A tryptophan, flanked by phenylalanines and tyrosines, marks the binding site on this target, a SnoaL-like domain-containing protein from Actinomycetes. The binder is a 64-residue minibinder with three helices. Every structure and outcome here comes from a computer prediction, not a measurement.

Target: MVGFAGLWSRDGIIEFPFATANYPQRVEGRDAIENYLCDYPDLADVQTINDQTVHNTTDPDVVVVEFEVAGVVVRTGRPYQMRYIAVVTARDSEITRYRDYWSPQAAAEAFGGLEEFSAALISGESNA

Starting binder: MSKMIEKLIERFEELAKGPNKRLAKMELLVDEALFYIFNARSMSDEEIEEVYRKYLEALEKAEQ

Modelled complex:
């Protein structure tokens, strides 16, 4: 996928600091990140991204982003609405680290419970 | 072109006009990354490429 590869450093990292034990704690490398993201739309059909606010930090290479995602959980048809915080480090217009903070409890509720959420994660994390 | 893509391209144009060049480039990168993370697999390659082209155009304008 042409545009996405240009956004990530070759050694870029996505981290999930609040994820449960059954979720990946991190994904390392541009290729691994691309593979991980290939399955994301199988979990949620995103309709809007709202309230995006970018906060500067004292480190010019680091910003904090707040945003809301709304859509539909694909497996159940349930409404999906979650707020995220991302701590993004970037240099030379390439992301080197993306720390993806979201509430596991809110995610579980969106999928209809913790067991449903865990089942969706296992399916979504299978490699294609 | 979907309404989400149209809104995103408008936002790229707005961000490119920001007075802080470094922040503008960071915000453009964040916007493009968030679009891809949440939407790219549901979009055609053509749509993804168009958004990326608009991102690059905005990035270049922000440098000016």

Each trial makes swaps in the baseline, the best design so far, and is compared with it. Swapped residues are always the binder's. Because swaps come in groups, none can take sole credit or blame.

What happens with Arg22 to Ser and Tyr52 to Gln? Arg22 forms a salt bridge with target Asp61 and a hydrogen bond to the Pro60 backbone, while Tyr52 rests on target Gly3.

Result: Predicted affinity falls sharply, and the model cannot place the binder reliably. Serine probably lacks the reach and charge to pair with Asp61.

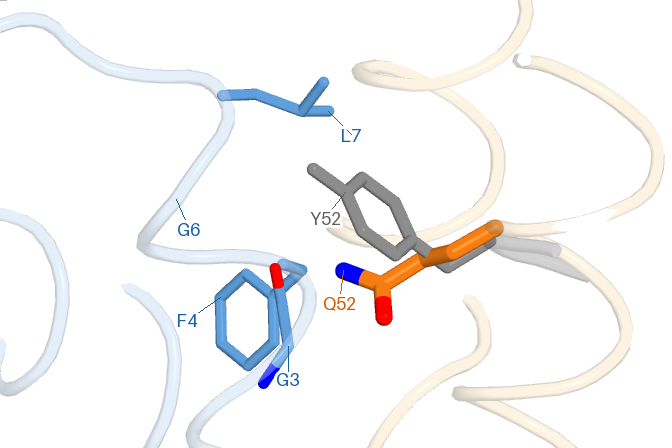
Tyr52 to Gln near target Gly3, Phe4 and Leu7, with the old side chain gray, the new one orange and target residues blue. In every panel, a dashed line is a polar contact in that particular model; a bond that most other predictions lack is treated as absent in the text.

How about Phe38 to His with Leu56 to Lys? Phe38 sits among target Tyr40, Val46, Ile49, Phe67, Val69 and Tyr84. Leu56 has no lasting contact.

Result: Predicted binding is stronger, making this the baseline. His38 keeps Phe67, Val69 and Tyr84, and Lys56 stays clear of the target. A smaller ring may let the helix settle closer, since binder Val30 and Leu34 gain contacts.

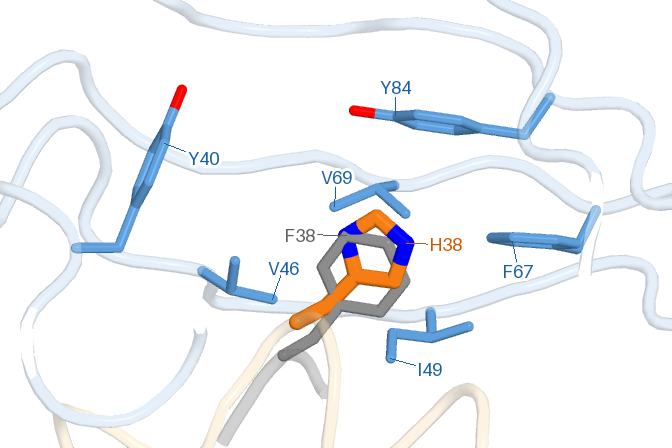
Phe38 to His among target Tyr40, Phe67, Val69 and Tyr84.

What do Leu23 to His, Leu29 to Phe and Asp31 to Ile do? Leu23 touches target Asn56, Leu29 nestles among target Leu7, Ser93, Glu94 and Ile95, and Asp31 grazes target Gln52.

Result: The binder is far less likely to bind, by the model, and its position becomes uncertain. Phenylalanine may fit poorly in the space shaped around Leu29.

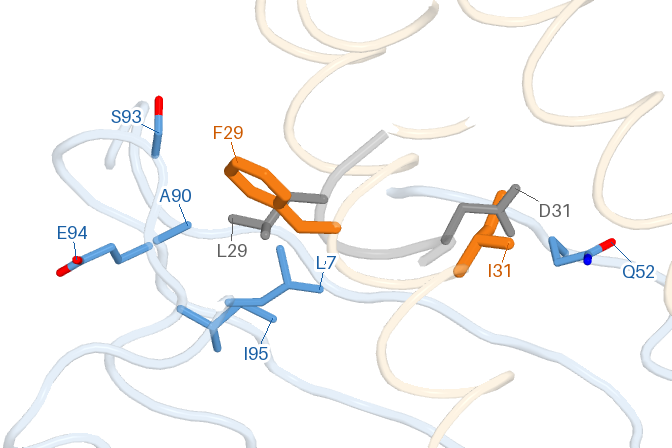
Leu29 to Phe and Asp31 to Ile near target Leu7, Gln52 and Ile95.

Where do Met26 to Tyr, Ile37 to Tyr and Tyr52 to Thr lead? On the target, Met26 covers Asp61, Val63 and Ala90, Ile37 meets Trp8, Leu37 and Tyr98, and Tyr52 touches Gly3 and Leu7.

Result: Predicted binding is much weaker, with no dependable arrangement. The added rings may crowd the central helix's binding face.

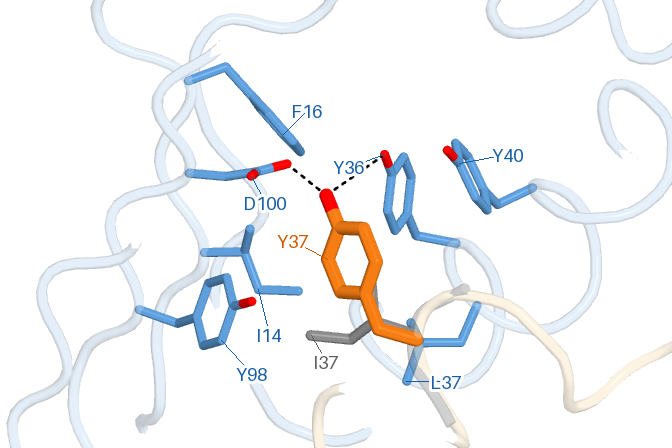
Ile37 to Tyr near target Leu37, Tyr40 and Tyr98.

What follows from Arg22 to Val, Met26 to Asn and Val30 to Ile? Arg22 and Met26 both meet target Asp61, and Val30 lies against target Val65 and Val88.

Result: Predicted affinity falls steeply, and no convincing complex emerges. Valine cannot form the salt bridge, and polar asparagine probably suits the greasy patch at target Val63 poorly.

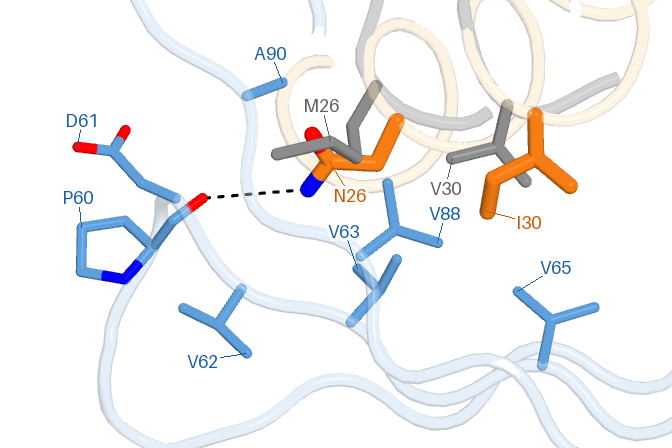
Met26 to Asn and Val30 to Ile near target Asp61, Val63 and Val65.

How does the binder take Glu32 to Gln, Leu34 to Asn and Tyr36 to His? Glu32 touches target Leu7, Leu34 contacts target Ile49, Gln52 and Phe67, and Tyr36 leans on target Phe4.

Result: The combination is predicted to weaken binding greatly. Gln32 keeps Leu7, while Asn34 and His36 hydrogen-bond to target Tyr98 and Trp8, respectively. Asn34 loses Ile49 and Gln52, however, suggesting that new hydrogen bonds do not repay lost nonpolar packing.

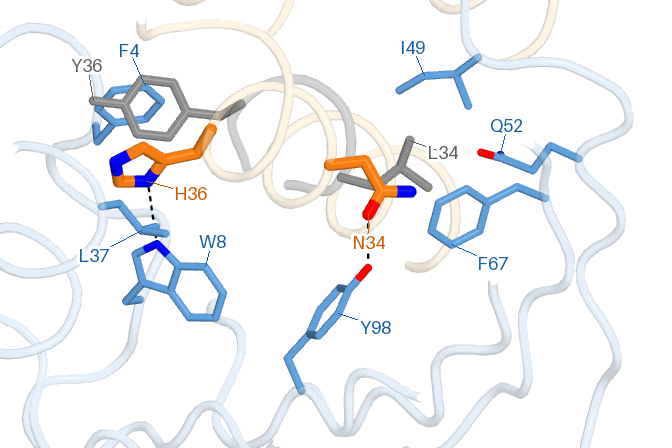
Leu34 to Asn and Tyr36 to His near target Trp8, Phe67 and Tyr98.

What about Glu10 to Lys, Leu23 to Arg and Glu32 to Leu? Glu10 stays off the target, Leu23 touches target Asn56, and Glu32 touches target Leu7.

Result: Predicted affinity rises, and all three swaps enter the baseline. Arg23 hydrogen-bonds to target Asn56 and the Val54 backbone, Leu32 spans target Phe4 and Leu7, and Lys10 makes no contact. Arginine's reach likely suits the polar strand groups, and leucine the oily patch.

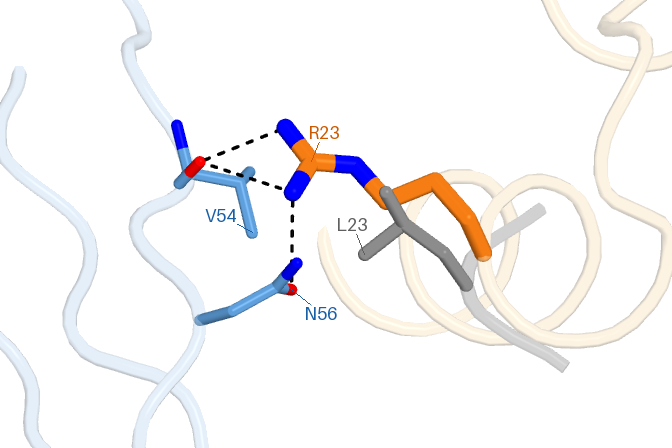
Leu23 to Arg beside target Val54 and Asn56.

What comes of His38 to Leu and Met43 to Val? His38 contacts target Phe67, Val69 and Tyr84, and Met43, in a loop, touches target Phe4.

Result: Predicted binding is far weaker. Leu38 keeps Val69 but trades the aromatic partners for target Val46 and Ile49, and Val43 loses touch. This pocket may prefer a flat ring, which both phenylalanine and histidine supply.

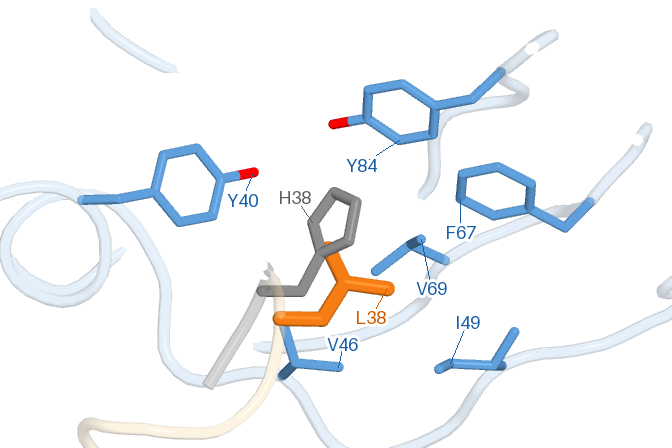
His38 to Leu among target Val46, Ile49, Phe67 and Tyr84.

How do Arg23 to Lys and Met26 to Leu compare? Arg23 hydrogen-bonds to target Val54 and Asn56, while Met26 spans target Asp61, Val63 and Ala90.

Result: Predicted affinity falls. Lys23 only brushes Asn56, and Leu26 keeps just Val63. Preserving charge or greasiness seems insufficient without arginine's forked tip and methionine's length.

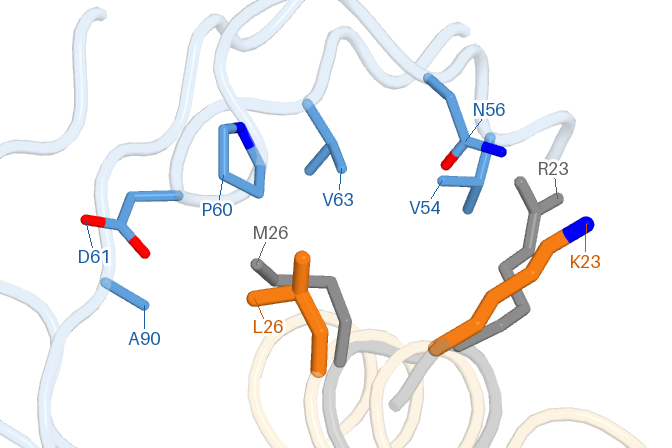
Met26 to Leu and Arg23 to Lys near target Val54, Asn56 and Val63.

What is the effect of Glu6 to Asp, Lys17 to Gly and Val51 to Ile? Only Val51 has a steady partner, target Phe4.

Result: By the model, the binder is much less likely to bind. Ile51 loses Phe4, and binder Arg41 loses a salt bridge to target Asp42. Contacts may not explain the whole drop, as aspartate and glycine could also destabilize the first helix.

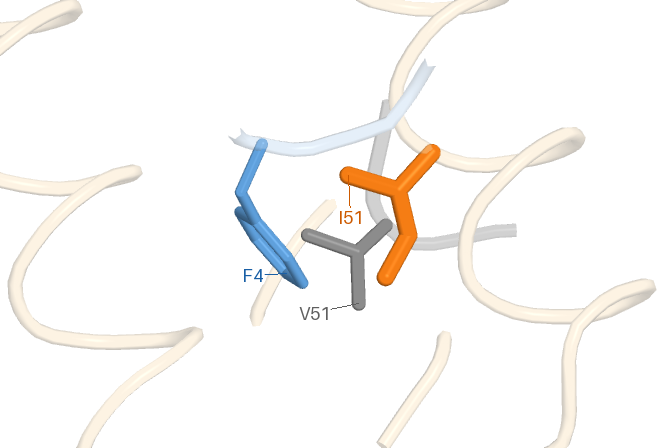
Val51 to Ile beside target Phe4.

What do Lys7 to Arg and Tyr36 to Gln bring? Lys7 has no regular partner, and Tyr36 lies across target Gly3, Phe4, Leu7 and Leu37.

Result: The pair is predicted to strengthen binding and joins the baseline. Gln36 hydrogen-bonds to target Trp8 and the Phe4 backbone, while Arg7 stays free. Glutamine's amide can both donate and accept hydrogen bonds, which may be worth more here than a bulky ring.

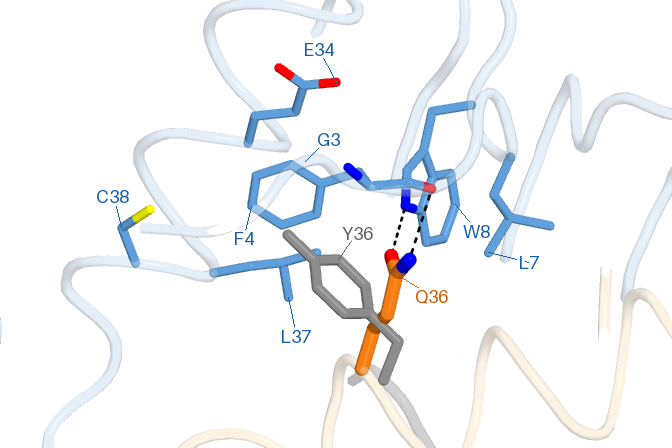
Tyr36 to Gln near target Phe4, Leu7 and Trp8.

How do Arg22 to Met, Leu29 to Asp and Glu49 to Gln fare? Arg22 holds target Pro60 and Asp61, Leu29 fills its niche by target Ile95, and Glu49 touches target Val2.

Result: Predicted affinity falls a long way. Met22 lets go, Asp29 keeps only target Leu7 and Ser93, and Gln49 hardly reaches Val2. Losing the salt bridge and putting a charge in a greasy niche are both plausible costs.

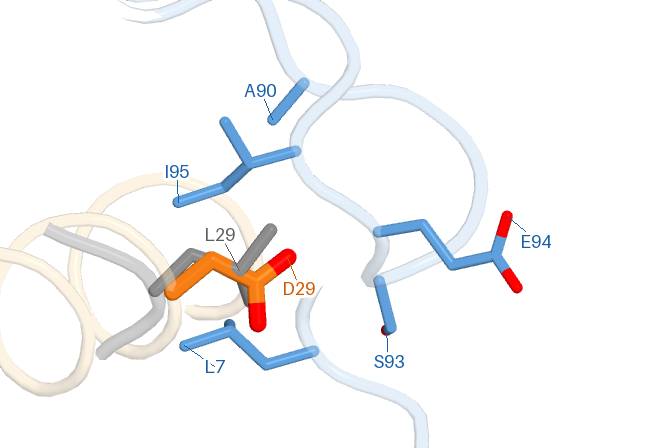
Leu29 to Asp near target Leu7, Ser93 and Ile95.

And Arg22 to Tyr, Leu29 to Met and Tyr52 to Arg? Arg22 pairs with target Asp61, Leu29 sits between target Leu7 and Ile95, and Tyr52 covers target Val2, Phe4 and Ala5.

Result: Predicted binding is much weaker, and the model settles on no clear placement. Disturbing these separate footholds together may be too much.

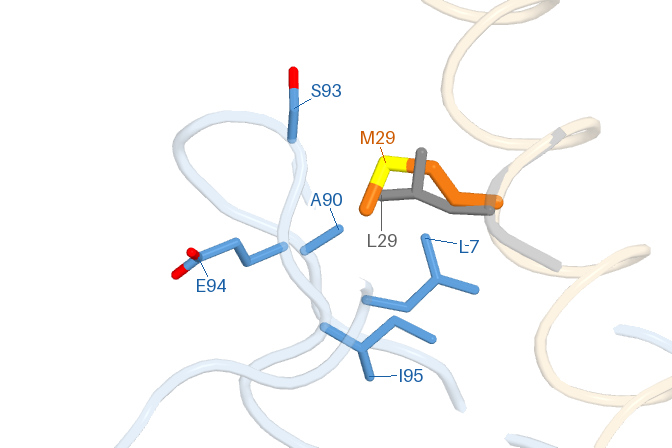
Leu29 to Met near target Leu7, Glu94 and Ile95.

What changes with Met4 to Tyr, Asn39 to Val and Glu60 to Lys? Met4 lies along target Val46, Gln47 and Thr48, Asn39 skims target Val46 and Ile49, and Glu60 has no stable contact.

Result: The binder is more likely to bind, by the model, and becomes the baseline. Tyr4 and Val39 both press on Ile49, and Lys60 remains free. Binder Arg7 now hydrogen-bonds to Thr48, and binder Ser42 to the Val46 backbone. Better nonpolar cover of Ile49 may seat this edge.

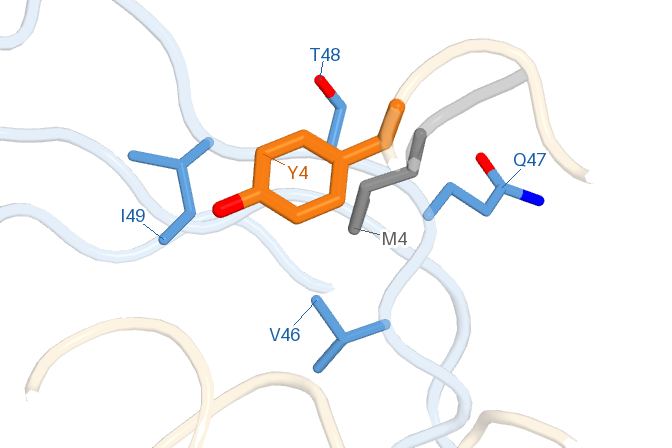
Met4 to Tyr along target Val46, Gln47, Thr48 and Ile49.

What results from Arg23 to His, Gln36 to Ile and Leu59 to Asn? Arg23 hydrogen-bonds to target Val54 and Asn56, Gln36 does so to target Phe4 and Trp8, and Leu59 touches target Ser93.

Result: Predicted binding is weaker. His23 disengages, Ile36 simply rests on target Phe4 and Leu7, and Asn59 scarcely meets Ser93. The missing hydrogen bonds are a likely cause.

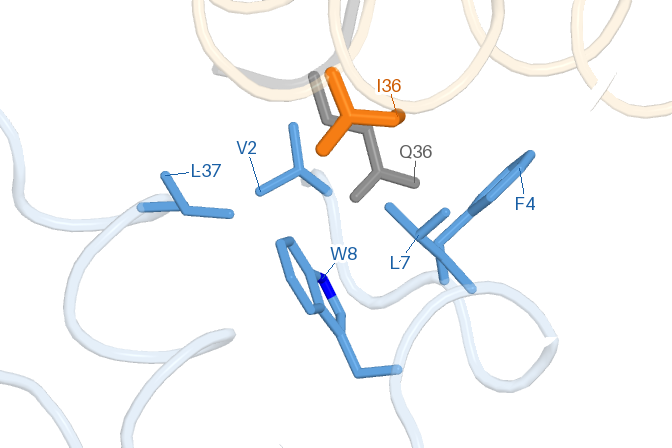
Gln36 to Ile near target Phe4, Leu7 and Trp8.

What happens with Leu29 to Pro, Gln36 to Arg and Tyr55 to Glu? Leu29 occupies the niche by target Ile95, Gln36 bonds to target Phe4 and Trp8, and Tyr55 rests on target Ala5.

Result: Predicted affinity falls drastically, leaving no trustworthy complex. Proline probably distorts the central helix, which carries most of the interface.

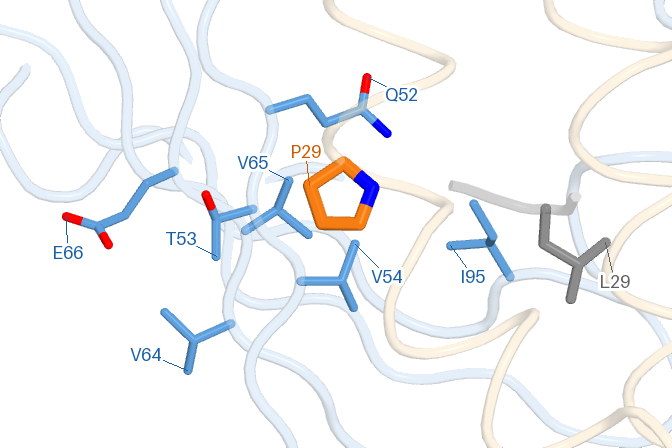
Leu29 to Pro, with the variant laid onto the earlier design's pose, near target Val54, Val65 and Ile95.

The best design overall is the baseline completed by Met4 to Tyr, Asn39 to Val and Glu60 to Lys. It also carries Arg7, Lys10, Arg23, Leu32, Gln36, His38 and Lys56, and its confidently modelled interface is predicted to bind far more strongly than the start.

Final binder: MSKYIERLIKRFEELAKGPNKRRAKMELLVDLALFQIHVARSMSDEEIEEVYRKYKEALKKAEQ

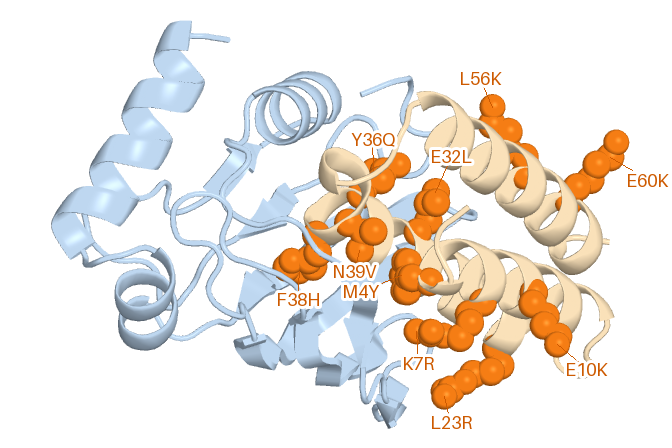
The whole final complex, target pale blue and binder pale orange, with side chains that differ from the start as orange spheres.

Against this target, the predictions favor an intact central helix with a nonpolar face: binder Met26 on target Val63, Leu29 by target Ile95, Val30 on target Val65, Leu32 on target Leu7, Leu34 on target Phe67 and Ile37 on target Tyr98. They favor a small ring at binder position 38, against target Phe67 and Tyr84. Polar anchors complete the fit, with binder Arg22 for target Asp61, Arg23 for target Val54 and Asn56, and Gln36 for target Phe4 and Trp8. At the edges, binder Tyr4 and Val39 cover target Ile49, and Tyr52 covers target Gly3 to Ala5.

Every group that replaces binder Arg22, Met26, Leu29 or Tyr52 lowers predicted affinity, so these are best left alone. The predictions also argue against polar or bulkier residues in the nonpolar face, and against proline or glycine substitutions in the helices.